# Minibinder variants against a Saprospirales putative restriction endonuclease domain-containing protein

The target is a putative restriction endonuclease domain-containing protein from Saprospirales.

Target sequence: MAEKQINLYSIAEYLEFEENSEVKNEYEAGRIMAMSGGTLNHGVIDNNINTELNNSLKKKGSNCIAVNGDVRIWIEKADSFVYPDGMIICGKIETYENDKNAVINPVLIVEVLSKSTGSYDRGDKFHKYCSLPSFKEYVLIDQNKPVIDVLFKEDSSYWKMATTIGLDKSIILNSINCEIQLSDIYQNTQGLNAPPFKLEL

Starting binder: GLEVILKGEVSEQFLLKILQSPLFIDPDFDRIDLERISDDDIFKLTIFVKNEDGNPENQKRLIYILKDEGDEDDLLGMYGE

Backbone model:
């Protein structure tokens, strides 16, 4: 493989670049990485999950708000700006000093998995989010199969993990005390694959 | 294809949950090692990711400590490299 020259950008350069960009870009330690456009399923699921979250918070009169994928998070310990597909913030919204559009205190983060994001990137992002003291719950939604991981923080060392499989099932989001049907999250998606039910050994 | 290496006894239900999990599973993985590390159903899951530059010194790994809780939600301890 040919070696590439890597250009590194300061946070100030990234924020200026991002202000003028036609697409969302993430940042990590001097590197700017353009985000791809989503698929139809990605967009449908984004809309469905944000709708379900908003409806639940509204019914409860919660001090939490749901925010879609157009708002970034600043993760200081990872030197990163990232755009999850959704987040929930409770109480006072706190932002990065030099970027009023970068939240630092999400309680719950939603990611709808895309083809262009490998699972290492998803696992790596999860580890980075764990450095945020407010972060209590992580929702990973497969866009091609009716499978959702929900991870809920038990303590500083352990997360309770539920892998929910099947349109007839629901997920429980303990940080905001709500239950959401997979059939509602996956409504109007196309071409879902069945997950395997048995190993062939 | 993904190589899966099992060390120690692993229930089929637990293995199926791991192999279907959006957090753990990607076509770009080379290999998953799942090792039982105690009689209390504690496992070390190591995920080896394909390295695009081909240099084995740059191969990334994700490491999780899992406790199989059977019909209850599993416990995940996170220990990254």
């Amino acid at each position: 493989m040919a070696e590439k020259q890597i250009n590194l950008y300061s946070i100030a350069e990234y924020l200026e670049f991002e202000e003028n960009s036609e697409v969302k870009n993430e940042y990590e330690a001097g590197r700017i990485m353009a985000m791809s456009g989503g698929t139809l399923n990605h967009g449908v699921i984004d809309n469905n999950i944000n709708t379900e979250l908003n409806n639940s918070l509204k019914k409860k009169g919660s001090n939490c708000i749901a925010v879609n994928g157009d708002v970034r998070i600043w993760i200081e310990k990872a030197d990163s700006f990232v755009y999850p597909d959704g987040m929930i913030i409770c109480g006072k919204i706190e932002t990065y000093e030099n970027d009023k559009n970068a939240v630092i205190n999400p309680v719950l983060i939603v990611e709808v998995l895309s083809k262009s994001t490998g699972s290492y990137d998803r696992g790596d992002k999860f580890h980075k989010y764990c450095s945020l003291p407010s972060f209590k719950e992580y929702v990973l939604i497969d866009q091609n199969k009716p499978v959702i991981d929900v991870l809920f923080k038990e303590d500083s060392s352990y997360w309770k993990m539920a892998t929910t499989i099947g349109l007839d099932k629901s997920i429980i989001l303990n940080s905001i005390n709500c239950e959401i049907q997979l059939s509602d999250i996956y409504q109007n998606t196309q071409g879902l694959n069945a997950p395997p039910f048995k190993l062939e050994l | 294809g993904l190589e899966v290496i099992l060390k120690g006894e692993v229930s089929e239900q637990f293995l199926l949950k791991i192999l279907q999990s959006p957090l753990f599973i990607d076509p770009d993985f080379d290999r998953i090692d799942l090792e039982r590390i105690s009689d209390d159903d504690i496992f070390k899951l190591t995920i080896f990711v394909k390295n695009e530059d081909g240099n084995p010194e740059n191969q990334k790994r994700l490491i999780y400590i899992l406790k199989d809780e059977g019909d209850e939600d599993d416990l995940l301890g996170m220990y990254g490299e």

All structures here are modeled, so every effect on binding is a prediction rather than a measurement.

## Trial 1: K60→M and L75→Y

In the starting binder, K60 rests against target Y120 and L75 only grazes target K160. Mutating both puts the variant far behind in the prediction, so the start remains the working design. The model cannot place the variant reliably. A bulky tyrosine may fit poorly at 75, but losing the lysine could also be responsible.

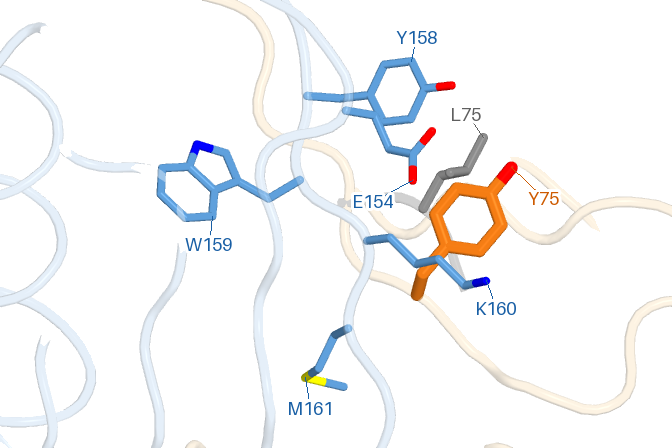
L75→Y near target Y158, W159, K160 and M161, with the old side chain gray, the new one orange and target residues blue. Dashes in these pictures mark polar contacts in a single prediction; the description keeps to bonds found in a majority of the models.

## Trial 2: D73→I

Binder D73, on strand 5, has no lasting contact with the target. With isoleucine there, computed binding goes up sharply, and this becomes the working design.

The binder shifts, and I73 forms a backbone-to-backbone hydrogen bond with target M161. The backbones of binder P22 and I25 now bond to target R122, and binder D74 meets target Y158. Isoleucine favors strand geometry and is easier to bury than aspartate, which probably helps strand 5 pair with the target's strand.

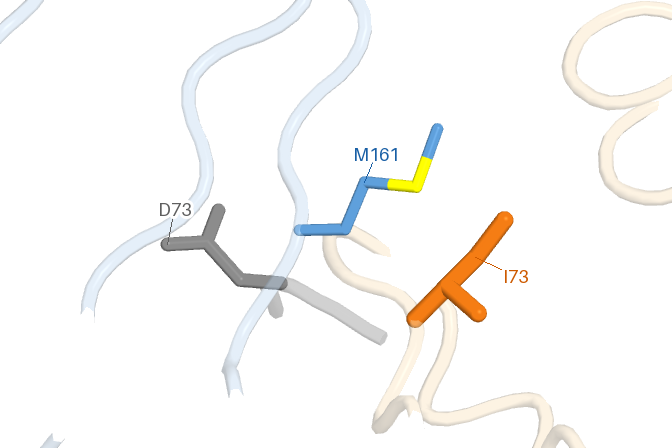
D73→I beside target M161, with the old binder laid onto the new pose.

## Trial 3: L62→M and L75→I

Binder L62, on strand 4, sits against Y120 and G123 of a target helix. Binder L75 touches target W159 and shares a backbone hydrogen bond with it. The pair comes out ahead in the prediction, and both mutations carry forward.

M62 keeps its contacts and also reaches target D124. I75 keeps the backbone bond but now leans on target M161, while binder L23 loses touch with target L151. Methionine's reach or isoleucine's strand preference could explain the gain, and the trial does not separate them.

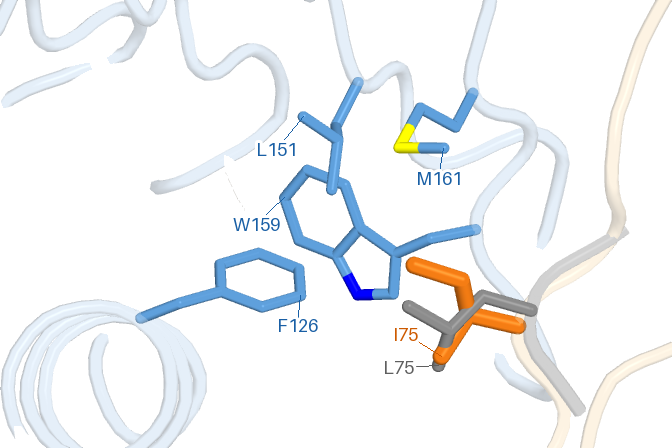
L75→I among target F126, L151, W159 and M161.

## Trial 4: P22→D and I73→L

Binder loop residue P22 nestles against target V147 and D149, with its backbone bonded to target R122. Binder I73 both pairs with and touches target M161. The double mutant is far less likely to bind, by the model, and is dropped.

No dependable pose emerges. An aspartate beside target D149 could be repelled, and leucine may support the strand less well than isoleucine.

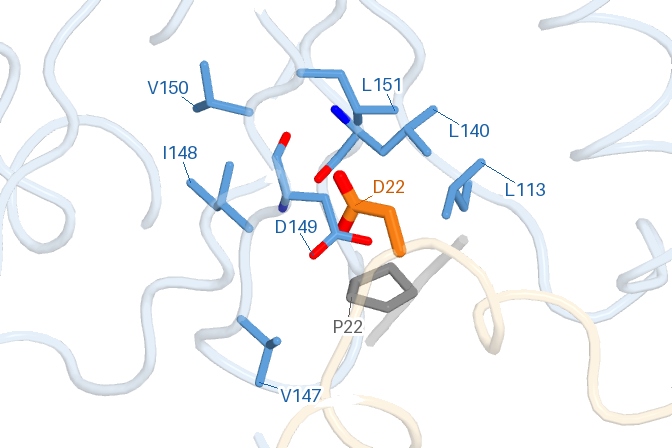
P22→D near target L113, V147 and D149, with the variant laid onto the earlier design's pose.

## Trial 5: I47→L

On binder strand 3, I47 only brushes target S119. Leucine leaves computed binding about the same, so I47 stays. The new side chain is just as peripheral, which probably explains the tolerance, although binder F29 gains contact with target S119.

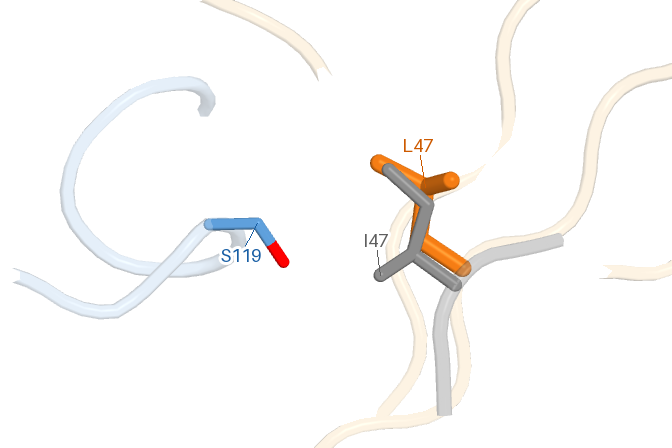
I47→L near target S119.

## Trial 6: Q13→R and Q20→N

On binder helix 1, Q13 touches target L201, and Q20 lies against target I165 and P196. The prediction is essentially level, and neither mutation is kept.

R13 has no stable partner, and binder E12 also loses target L201. N20 retains target I165, touches F197 and bonds to that residue's backbone. These gains and losses may cancel, or may each be minor.

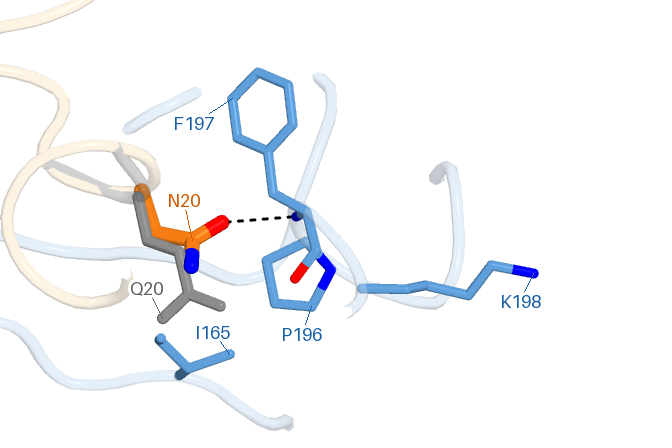
Q20→N with target I165, P196 and F197.

## Trial 7: S21→N

Binder loop residue S21 hydrogen-bonds to target D149. Asparagine is expected to reduce affinity greatly, so serine stays.

N21 still bonds to D149, adds a bond to target T163 and touches target M161, while binder E12 loses target L201. These contacts do not explain so large a drop. The bigger side chain may strain a closely fitted loop.

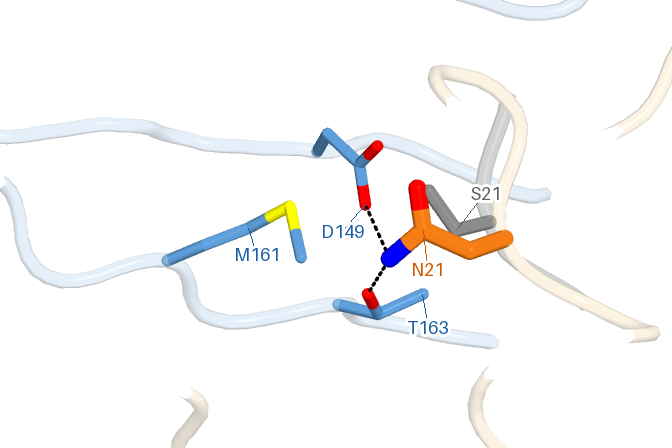
S21→N with target D149, M161 and T163.

## Trial 8: F24→M

In the same binder loop, F24 rests on target M161 and bonds through its backbone to target S119. Computed binding hardly moves with methionine, and the working design keeps F24.

M24 preserves both interactions, suggesting that a flexible hydrophobic side chain can stand in for the ring. Binder L23 gains target F126 and L151, and binder E72 gains target A162, with no net benefit.

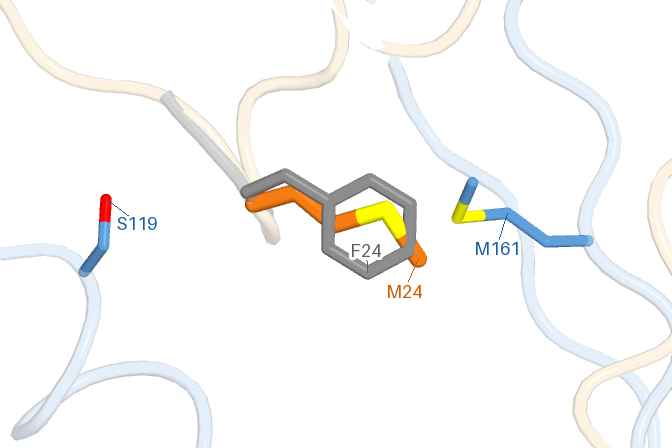
F24→M beside target S119 and M161.

## Trial 9: F24→Y and R61→Y

Binder F24, which contacts target M161 and S119, now changes along with strand 4 residue R61, which skims target Y120. This variant falls far behind in the prediction and is set aside.

Y24 still touches M161 but loses its backbone bond to S119, and Y61 remains marginal. Binder D26 also loses a bond to S119, and binder I75 comes away from M161. The added hydroxyl at 24 may displace the loop, though an effect from position 61 cannot be excluded.

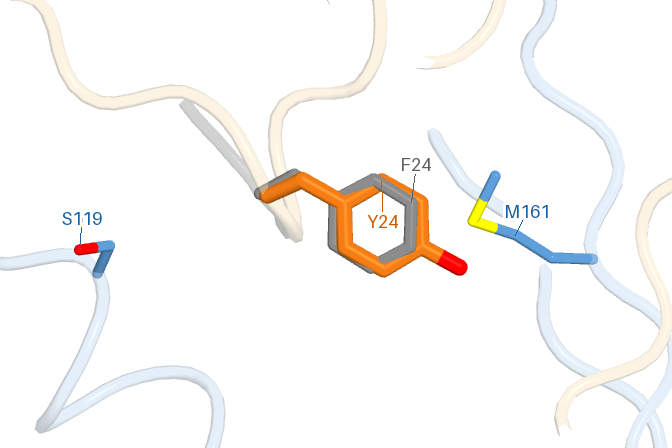
F24→Y beside target S119 and M161.

## Trial 10: I25→Q

Binder loop residue I25 engages target R122 through its backbone. By the model, the glutamine variant is about as likely to bind, and I25 is retained.

Q25 keeps that bond and adds one to target K145. Binder P22 and E72 gain target I148 and A162 respectively, while binder V49 loses target Y120. The new hydrogen bond may do little more than replace one to water.

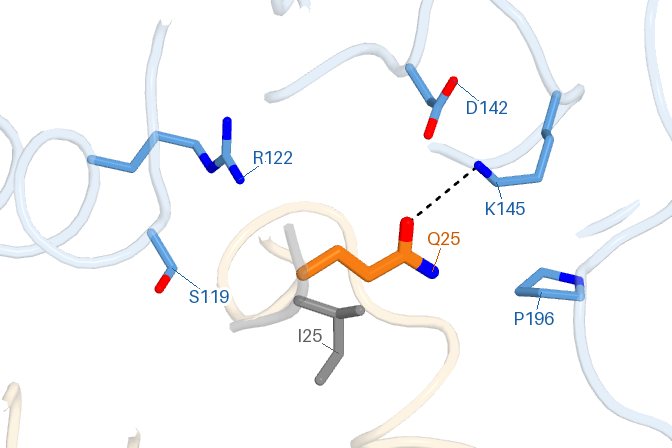
I25→Q near target R122 and K145.

## Trial 11: D26→S and F29→V

In the binder loop, D26 lies against target G118 and S119 and hydrogen-bonds to the latter, which binder F29 scarcely reaches. Together the mutations are expected to enhance affinity, and both join the working design.

S26 keeps the close contacts and the bond to the S119 backbone, but loses the other bonds. V29 stays marginal, and binder D28 gains a bond to the S119 backbone. Smaller side chains may let the loop settle better, though neither mutation can be credited alone.

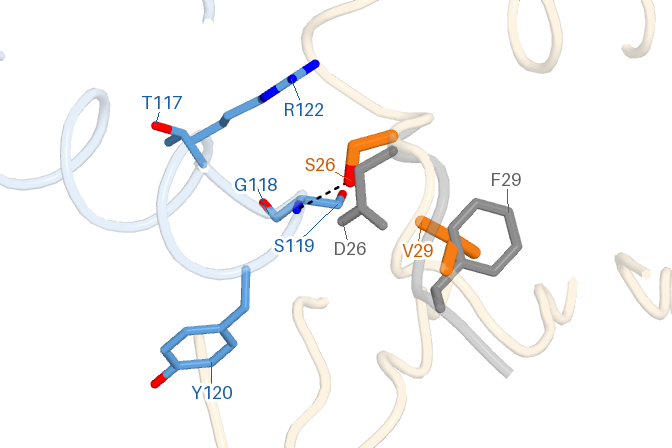
D26→S and F29→V near target G118, S119 and Y120.

## Trial 12: L23→K and E72→D

Binder L23 tucks against target R122, L140 and M161, with a backbone bond to target D149. Binder loop residue E72 only grazes target K160, M161 and A162. Computed binding goes down steeply, and both mutations are discarded.

The model finds no trustworthy arrangement. Placing a charge in leucine's largely hydrophobic niche is the likelier cause, though it is not tested alone.

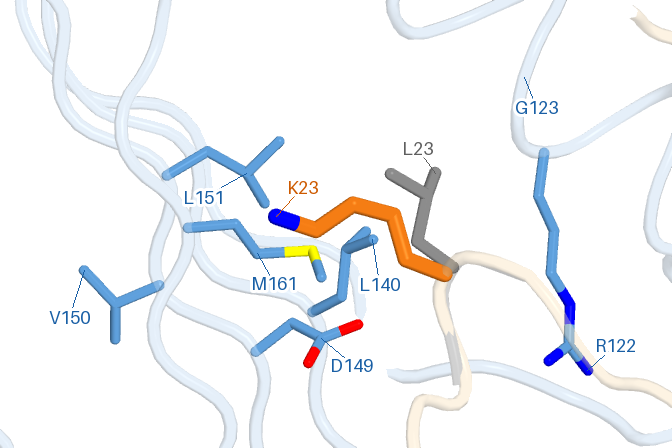
L23→K among target R122, L140, D149 and M161, with the variant laid onto the earlier design's pose.

## Trial 13: L15→Y

L15, on binder helix 1, touches target L199. Tyrosine makes little difference to the prediction, so leucine remains. Y15 has no persistent contact, and binder L19 loses target F197, suggesting that this edge of the interface contributes little.

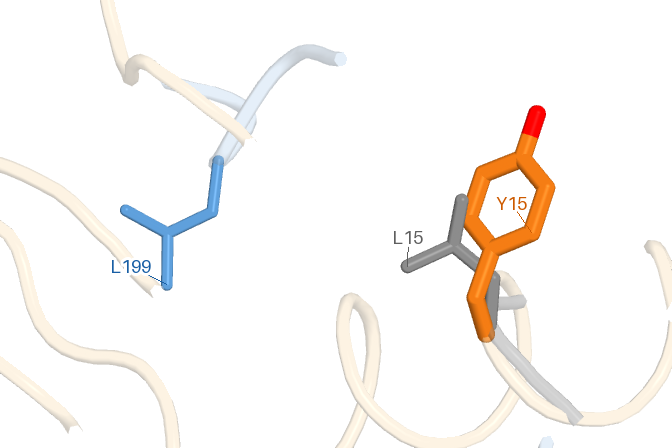
L15→Y near target L199.

## Trial 14: M78→K

On binder strand 5, M78 lies against G123, F126 and H127 of the target helix. The lysine variant comes out behind in the prediction and is not kept.

K78 still touches F126 and H127 but trades G123 for target C130, and binder S26 gains bonds to target S119. A charged tip probably suits this partly aromatic patch less well than nonpolar methionine.

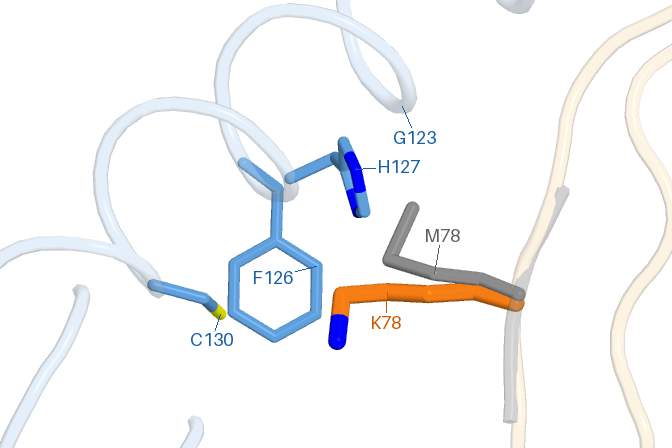
M78→K with target G123, F126, H127 and C130.

## Trial 15: I75→V

Binder I75 pairs with the backbone of target W159 and leans on target M161. Computed binding holds steady with valine, and the working design is unchanged. V75 keeps both interactions, while binder L23 swaps target M161 for L151. Either β-branched side chain seems sufficient.

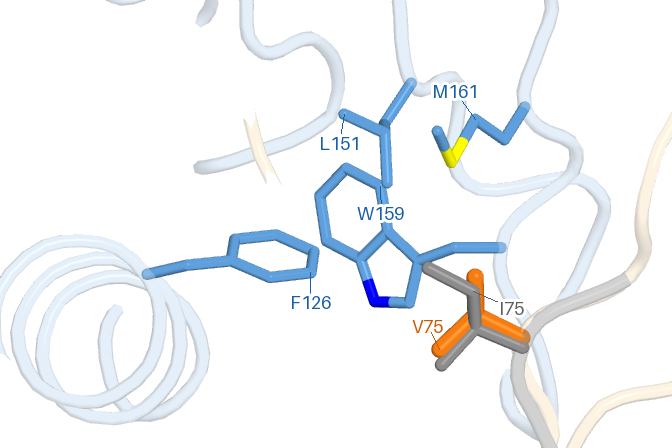
I75→V among target F126, L151, W159 and M161.

## Trial 16: Q20→I and L23→D

Binder Q20 touches target I165 and P196, while binder L23 sits among target R122, L140 and M161 and bonds to D149 through its backbone. The pair is expected to reduce affinity severely and is rejected.

The model gives no reliable pose. As in trial 12, a charge at 23 is the main suspect, here possibly repelled by target D149, but Q20→I may contribute.

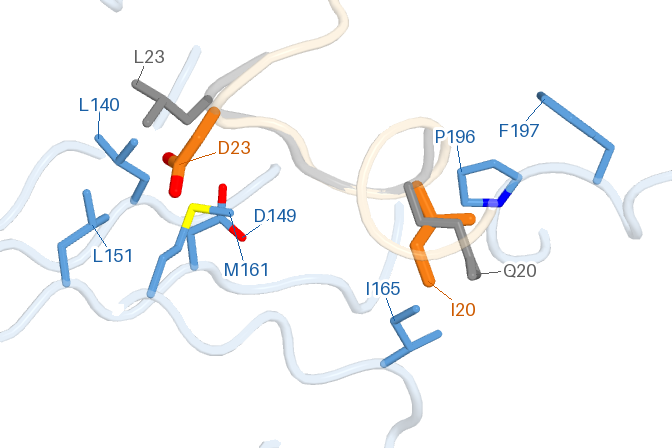
L23→D and Q20→I near target L140, D149, I165 and P196, with the variant laid onto the earlier design's pose.

## What the predictions favor

The best design is that of trial 11, which carries D26→S, F29→V, L62→M, D73→I and L75→I and comes out far ahead of the start in the prediction.

Final binder: GLEVILKGEVSEQFLLKILQSPLFISPDVDRIDLERISDDDIFKLTIFVKNEDGNPENQKRMIYILKDEGDEIDILGMYGE

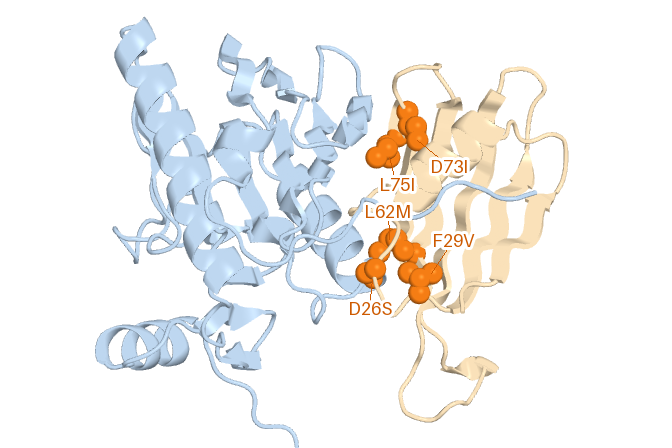
The final complex, with the target pale blue, the binder pale orange and side chains that differ from the start as orange spheres.

The predictions favor a binder strand that pairs with the backbone of target W159 and M161. Hydrophobic, β-branched residues suit it: isoleucine at binder position 73, the clearest single gain, and isoleucine or valine at 75. Against the target helix, methionine is preferred to lysine at binder position 78, and methionine at 62 belongs to a favorable pair.

The binder loop appears to be the other anchor. The model favors serine at 21 to bond with target D149, and phenylalanine or methionine at 24 against target M161. The best design also keeps P22 and L23 against the target's strands and combines the smaller S26 and V29 near target S119. Binder positions 13, 15, 25 and 47 tolerate the substitutions tried, as does 20 with asparagine.

On the binder, the predictions argue against asparagine at 21, aspartate at 73 and lysine at 78. Charges at 22 or 23 and tyrosine at 24 or 75 also look risky, though that evidence comes only from double mutants.